Researcher: The target is a protein-tyrosine-phosphatase from Leptospira.

Target sequence: MKEKIKVLFICLGNICRSPAAEGAFKNLVKQRKLDHLFEIDSCGTSGYHDGELADPRTRKVAETRGIRLTHLSRKLTKSDLIHFDYLLVMDENNFHEVRSLTNESKIQDKILLFGKFRSDAGAPIVPDPYYKNETAFEKVQDLVEDCSLGFLNFLGEIE

Starting binder: DPAEYFRTLLRLNKRYRGHAELRARTRALARELVNGLDTPRKRRRFERRFARLQRRVREVDAQ

Computed backbone of the complex, before any changes:
Amino acid sequence: MKEKIKVLFICLGNICRSPAAEGAFKNLVKQRKLDHLFEIDSCGTSGYHDGELADPRTRKVAETRGIRLTHLSRKLTKSDLIHFDYLLVMDENNFHEVRSLTNESKIQDKILLFGKFRSDAGAPIVPDPYYKNETAFEKVQDLVEDCSLGFLNFLGEIE
Amino acid sequence: DPAEYFRTLLRLNKRYRGHAELRARTRALARELVNGLDTPRKRRRFERRFARLQRRVREVDAQ
């Protein structure tokens, strides 16, 4: 069997940012007919929302872009750190939380800020929209779509 | 098949990471796949360039 590129999107609760990023990347690779190269999932550093669909506001924005989010929230496990090739975190708190779960540099090297892949000069994070308005959810969706394209380009350029 | 092309380009990029010409050409073709081959003309152009890259790889390997 040919090996897949395994990508995990990680935020705090796995209901707003990481499900949106998961959906955006899945949609992009499907549109490019690259989807069977990838295994794509998301999770949270907290299990507080385990078993829940993405936030309704997140789901509504995704639907306007033709993306249906069906992922159920789950907490990050240590086996995820071994299984996935790329651990894409949304902010610095997510980065430090995931990095703290291991001392192995090979695993820590998999941890990347997803916002780094944005096409503009903005901060390399995806901000948490949870306590904000509909505009914030739309901005997160735009940003994760942009970062998805940047990440896919990054994969084509890796040495 | 775009996925097969992409997988091949990633492998070539890794294998020839010390070869500036081959890396530049593999990266350019990978970017074309990421941007999408949405017309028959784009697809035919990509396929010709991919074939030329493969011929160039064989020449480099024979050195």

Modeller: All structures and binding outcomes here are computed predictions, not measurements.

Researcher: Would the binder be predicted to bind better or worse after E4D and G36Y?

Modeller: Worse, so the starting design remains the incumbent, our best so far. In binder helix 1, the shorter aspartate loses E4's salt bridge to target K2. Loop residue G36 grazes target R32, while tyrosine there finds no steady partner. Binder R27 also loses its salt bridge to target E159. Either edit could be responsible.

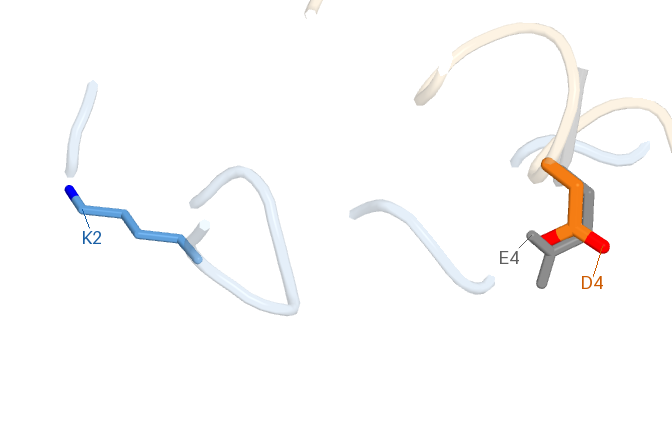
E4D beside target K2, with the old side chain gray, the new one orange and target residues blue. Each close-up shows one of several predicted models, with close polar atoms joined by dashes; the text counts only contacts that most of the models share.

Researcher: Is the A24R, L33I mutant expected to bind less well than the incumbent?

Modeller: No, it is predicted to bind better, and both helix 2 edits carry forward. Binder position 24 has no lasting target contact either way. Binder L33 only brushes target R32, whereas isoleucine rests against target L34, as binder A3 now does. Branching nearer the backbone may suit this hydrophobic spot.

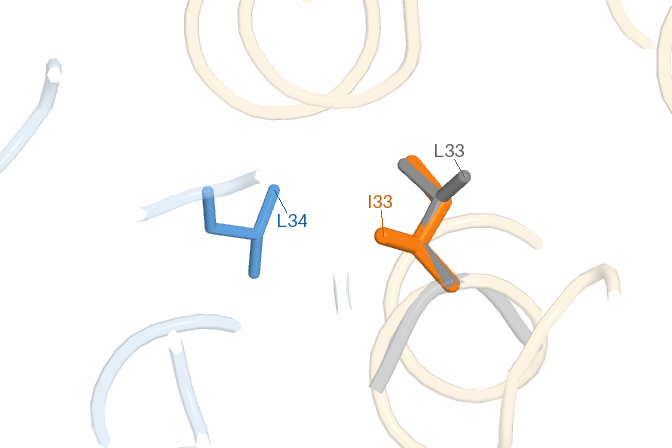
L33I beside target L34.

Researcher: Would D1H with F6M be expected to bind better or worse than the incumbent?

Modeller: Worse than the incumbent. Binder F6, in helix 1, lies against target L34, L37, L152 and G156; methionine keeps only L34 and L37. A flexible chain may fill this patch less well than a ring. At the binder's tip, histidine loses D1's glancing contact with target K33 and H36.

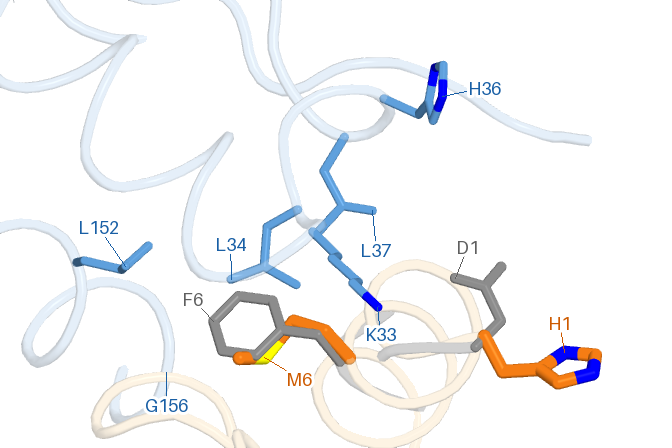
F6M and D1H with target K33, L34, H36, L37, L152 and G156.

Researcher: Is the D1S, F6S mutant a weaker or stronger predicted partner?

Modeller: Far weaker, it appears, with no reliable bound arrangement to inspect. Small, polar serine presumably cannot cover the target leucines as binder F6 does, though losing D1 may contribute.

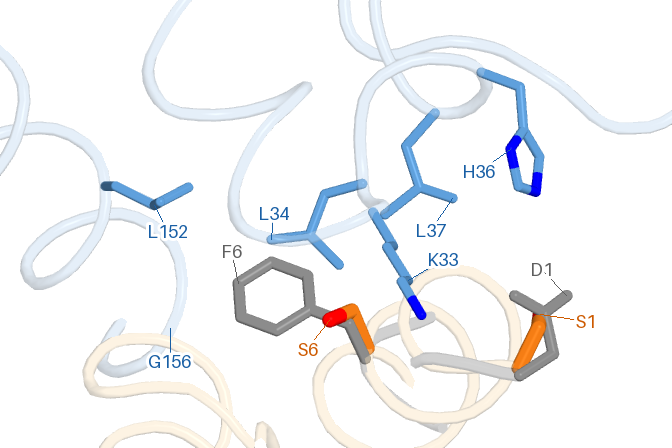
F6S and D1S laid onto the earlier design's pose, near target K33, L34, H36, L37, L152 and G156.

Researcher: Would predicted binding be better or worse after F6W and N13Q?

Modeller: Far better, and this becomes the incumbent. Binder W6 keeps target L34, L37 and G156, and reaches I5 and L155 in place of L152, suggesting that the larger ring fills the hydrophobic patch more fully. Further along helix 1, N13 hydrogen-bonds to the backbone of target E157 and I158; the longer glutamine bonds to G156 and I158. Binder L10 also gains contact with target I158. Both edits may help.

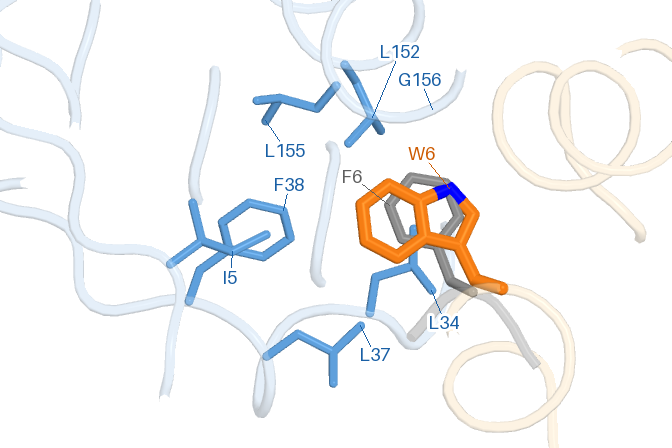
F6W among target I5, L34, L37, F38, L152, L155 and G156.

Researcher: Does the R7V, L10Y mutant bind less well than the incumbent in the predictions?

Modeller: Yes, less well. In helix 1, valine removes R7's positive charge from beside target K2 and touches target M1 and L37, but binder E4 loses its salt bridge. Tyrosine meets target G156 and I158 just as L10 does. These contacts do not clearly explain the decline.

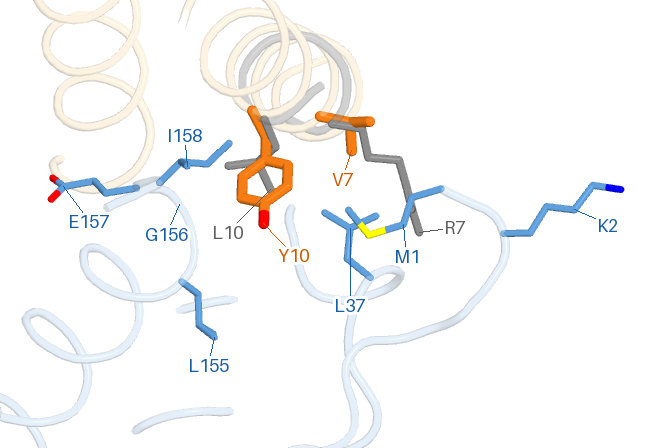
L10Y and R7V with target M1, K2, L37, G156 and I158.

Researcher: Would R17F with R27E be predicted to bind better or worse than the incumbent?

Modeller: Far worse. Binder R27, in helix 2, forms a salt bridge with target E157 and a hydrogen bond to the I158 backbone. Glutamate loses both, and the target's acidic tail probably repels it. In the binder's loop, phenylalanine still touches target E159 but cannot supply R17's hydrogen bond to that residue's backbone.

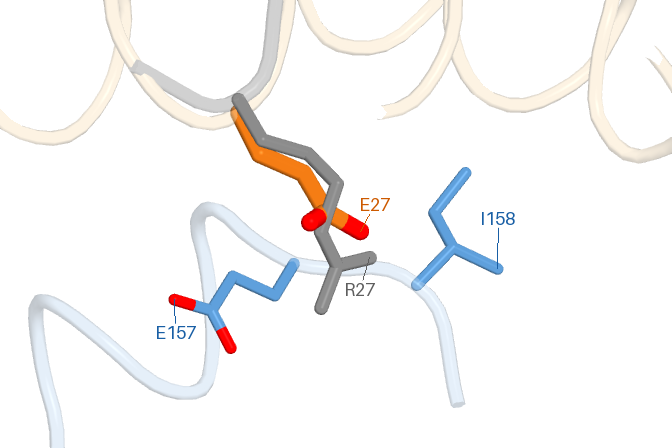
R27E beside target E157 and I158.

Researcher: Is the R17K, A20P mutant modelled as a weaker or stronger partner?

Modeller: Apparently neither, so the incumbent stays. Binder K17 remains positive but only skims target E159, suggesting that R17's hydrogen bond is dispensable. Position 20, in binder helix 2, has no steady target contact as alanine or proline. The bridge from binder E4 to target K2 also disappears without evident cost.

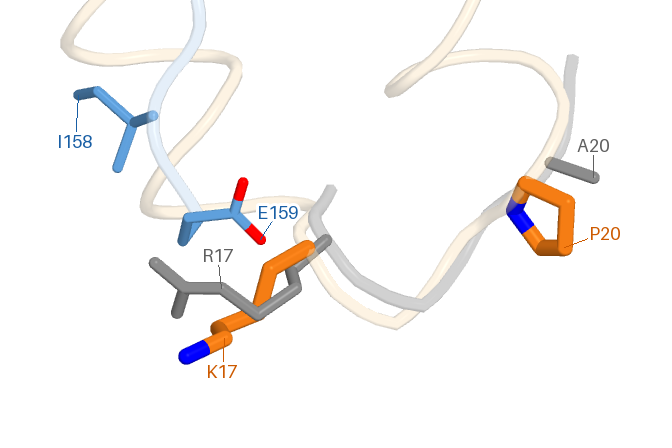
R17K and A20P with target I158 and E159.

Researcher: Should we expect better or worse binding after Q13D and V34S?

Modeller: Far worse, by prediction. Aspartate loses binder Q13's hydrogen bonds to the target backbone and brings negative charge near target E157. In binder helix 2, V34 nestles against target L152 and N153; serine keeps L152 and hydrogen-bonds to N153, but offers less hydrophobic surface. Either change could be costly.

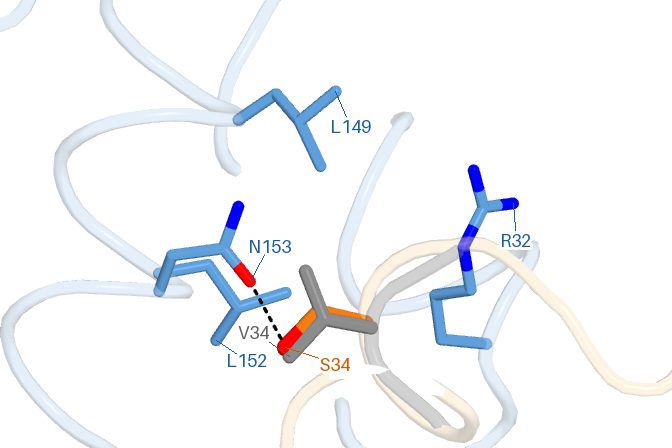
V34S with target R32, L149, L152 and N153.

Researcher: Is the E4K, N35D mutant predicted to bind less well than the incumbent?

Modeller: No, about as well, and the incumbent stays. Lysine gives up binder E4's salt bridge to target K2, again suggesting that this pairing is optional. In helix 2, binder position 35 only grazes target R32 with either side chain. Binder R31 gains a hydrogen bond to target N153, which may offset losses.

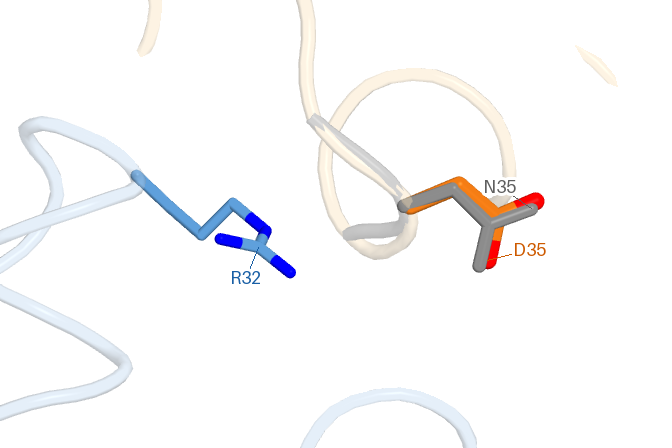
N35D beside target R32.

Researcher: Would W6F with A20P be expected to bind better or worse than the incumbent?

Modeller: Far worse than the incumbent. Phenylalanine keeps target L34, L37 and G156 but loses I5 and L155. Binder P20 still makes no steady contact and is tolerated alongside R17K, so the smaller ring is the likely cause.

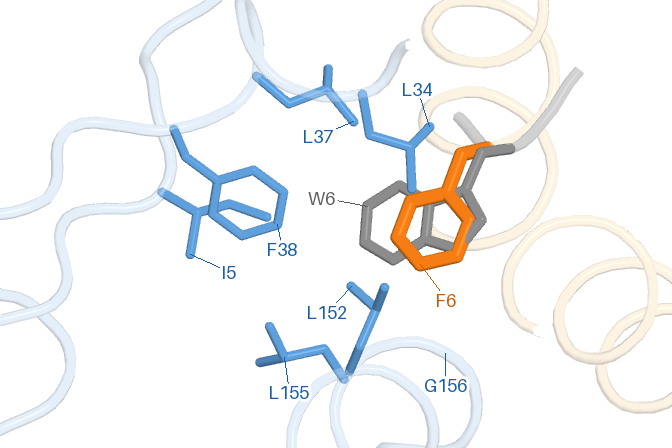
W6F among target I5, L34, L37, F38, L152, L155 and G156.

Researcher: Is the K14H, I33L mutant a weaker or stronger predicted partner?

Modeller: Much weaker, it appears. Leucine gives up binder I33's contact with target L34 and merely brushes R32, consistent with side-chain shape mattering here. In helix 1, histidine exchanges K14's contact with target I158 for E159. Binder Q13 and R17 also lose hydrogen bonds to the target's tail, so the cost may be shared.

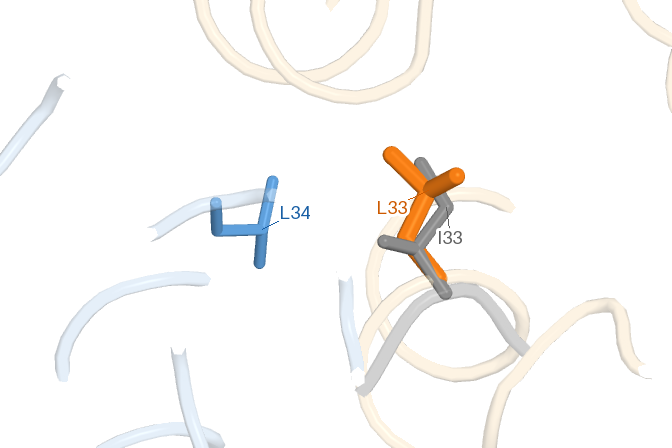
I33L beside target L34.

Researcher: Would modelled binding be better or worse after E4H and Q13V?

Modeller: Far worse. Valine's side chain cannot make binder Q13's hydrogen bonds and only skims target G156, E157 and I158. Histidine loses the salt bridge to target K2, but the E4K mutant tolerates that loss, making Q13V the likelier cause.

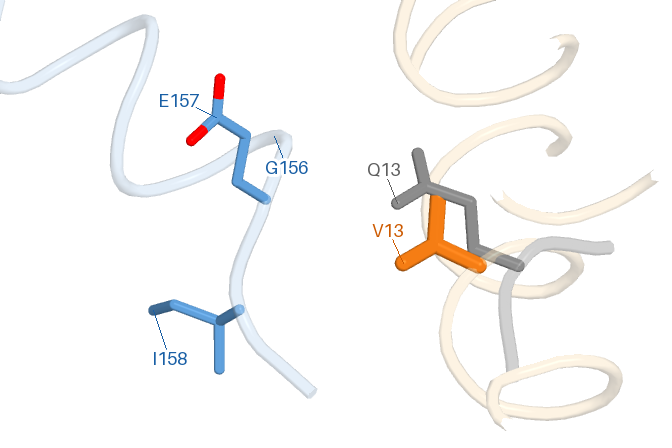
Q13V with target G156, E157 and I158.

Researcher: Is the V34Y, N35E mutant expected to bind less well than the incumbent?

Modeller: Yes, far less well, and the prediction cannot place it with confidence. Binder V34 sits against target L152 and N153 while its backbone hydrogen-bonds to target R32, so there may be no room for tyrosine. N35E also adds charge at the interface edge, with unknown effect.

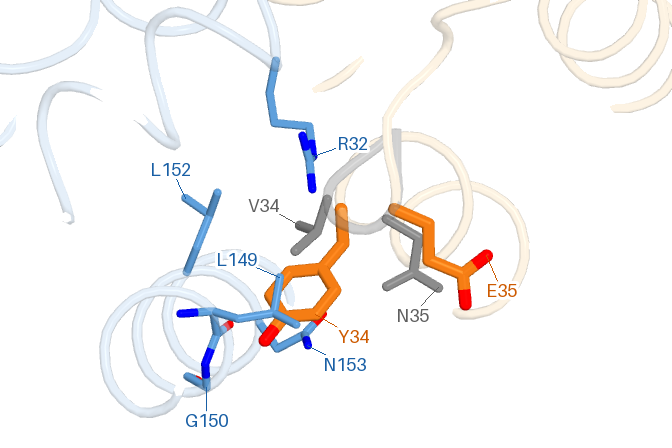
V34Y and N35E laid onto the earlier design's pose, near target R32, L149, G150, L152 and N153.

Researcher: Would I33Y with G36Y be predicted to bind better or worse than the incumbent?

Modeller: Far worse, and no dependable complex emerges. Tyrosine may be too bulky where binder I33 meets target L34, and replacing glycine near target R32 could strain the binder's loop. Both mutants containing G36Y fare worse, but neither isolates it.

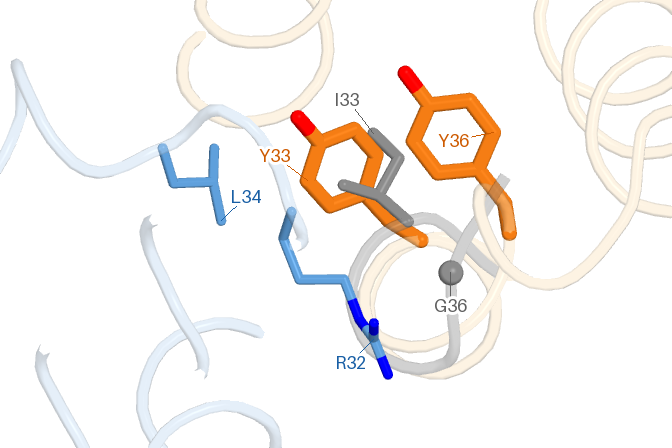
I33Y and G36Y with target R32 and L34.

Researcher: Is the R25M, R43A mutant modelled as a weaker or stronger partner?

Modeller: Stronger, it appears, and it becomes the incumbent. These positions, in binder helices 2 and 3, have no steady target contact before or after losing their positive charges. Elsewhere, binder Q13 settles against target I158, and binder R27 loses its salt bridge to target E157. The contacts leave the gain unexplained.

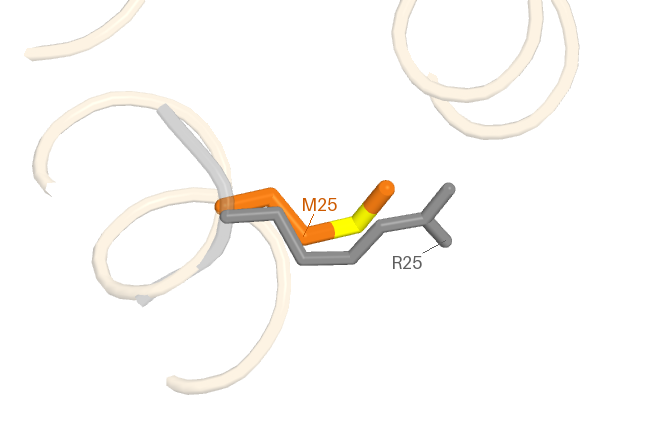
R25M, with no target residue close enough to be drawn.

Researcher: Would predicted binding be better or worse after A3R and V34M?

Modeller: Far worse, with no trustworthy placement on the target. In the incumbent, A3 of helix 1 touches target L37, and binder V34 fits against target L149, L152 and N153. Both edits put long side chains where short ones sit, so crowding at either site is plausible.

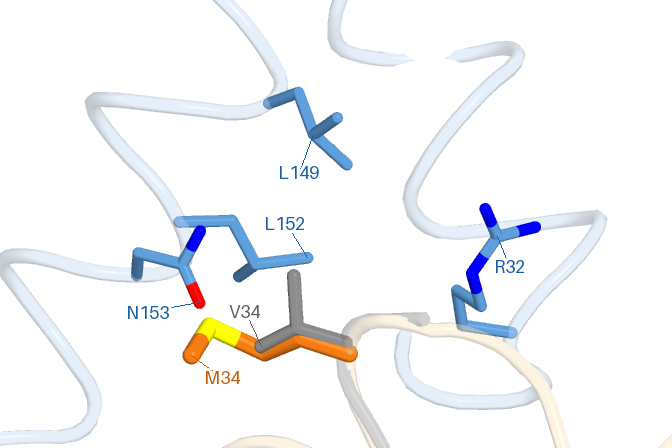
V34M laid onto the earlier design's pose, near target R32, L149, L152 and N153.

Researcher: Is the Q13V, V34T mutant predicted to bind less well than the incumbent?

Modeller: Yes, far less well. Binder V13 touches target E159 but lacks glutamine's hydrogen bonds, and binder L10 and K14 lose contact with target I158. Threonine, valine-sized but polar, hydrogen-bonds to target N153 while losing L149. Q13V also appears in an earlier large decline, so threonine's own cost is uncertain.

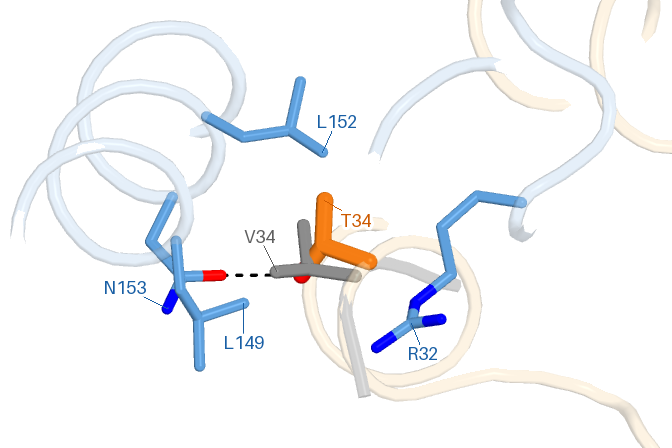
V34T with target R32, L149, L152 and N153.

Researcher: Which design comes out best overall?

Modeller: The one carrying F6W, N13Q, A24R, R25M, L33I and R43A. It is predicted to bind far better than the start, with a confidently modelled interface.

Final binder: DPAEYWRTLLRLQKRYRGHAELRRMTRALAREIVNGLDTPRKARRFERRFARLQRRVREVDAQ

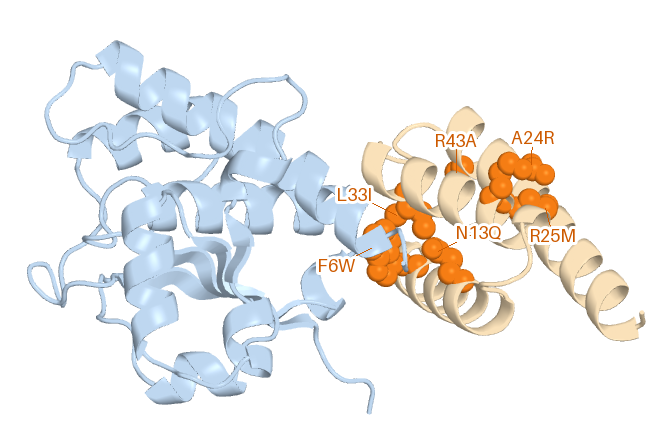
The final complex, with the target pale blue, the binder pale orange and side chains that differ from the start as orange spheres.

Researcher: What does this target want from a binder?

Modeller: The predictions favor tryptophan at binder position 6, covering target L34, L37, L152, L155 and G156, and glutamine at 13, hydrogen-bonding to the backbone of target G156 and I158. In helix 2, they favor compact, branched hydrophobic residues: I33 against target L34, and V34 against target L149, L152 and N153. Along the target's acidic tail, the best design keeps binder L10 and K14 on I158, and positive binder R27 and R31 beside E157. Binder positions 4, 17, 20 and 35 tolerate some changes.

Because the edits come in pairs, individual preferences are inferences. Still, the predictions argue against smaller side chains at binder position 6, valine or aspartate at 13, negative charge at 27, leucine or tyrosine at 33, and bulky or polar replacements at 34.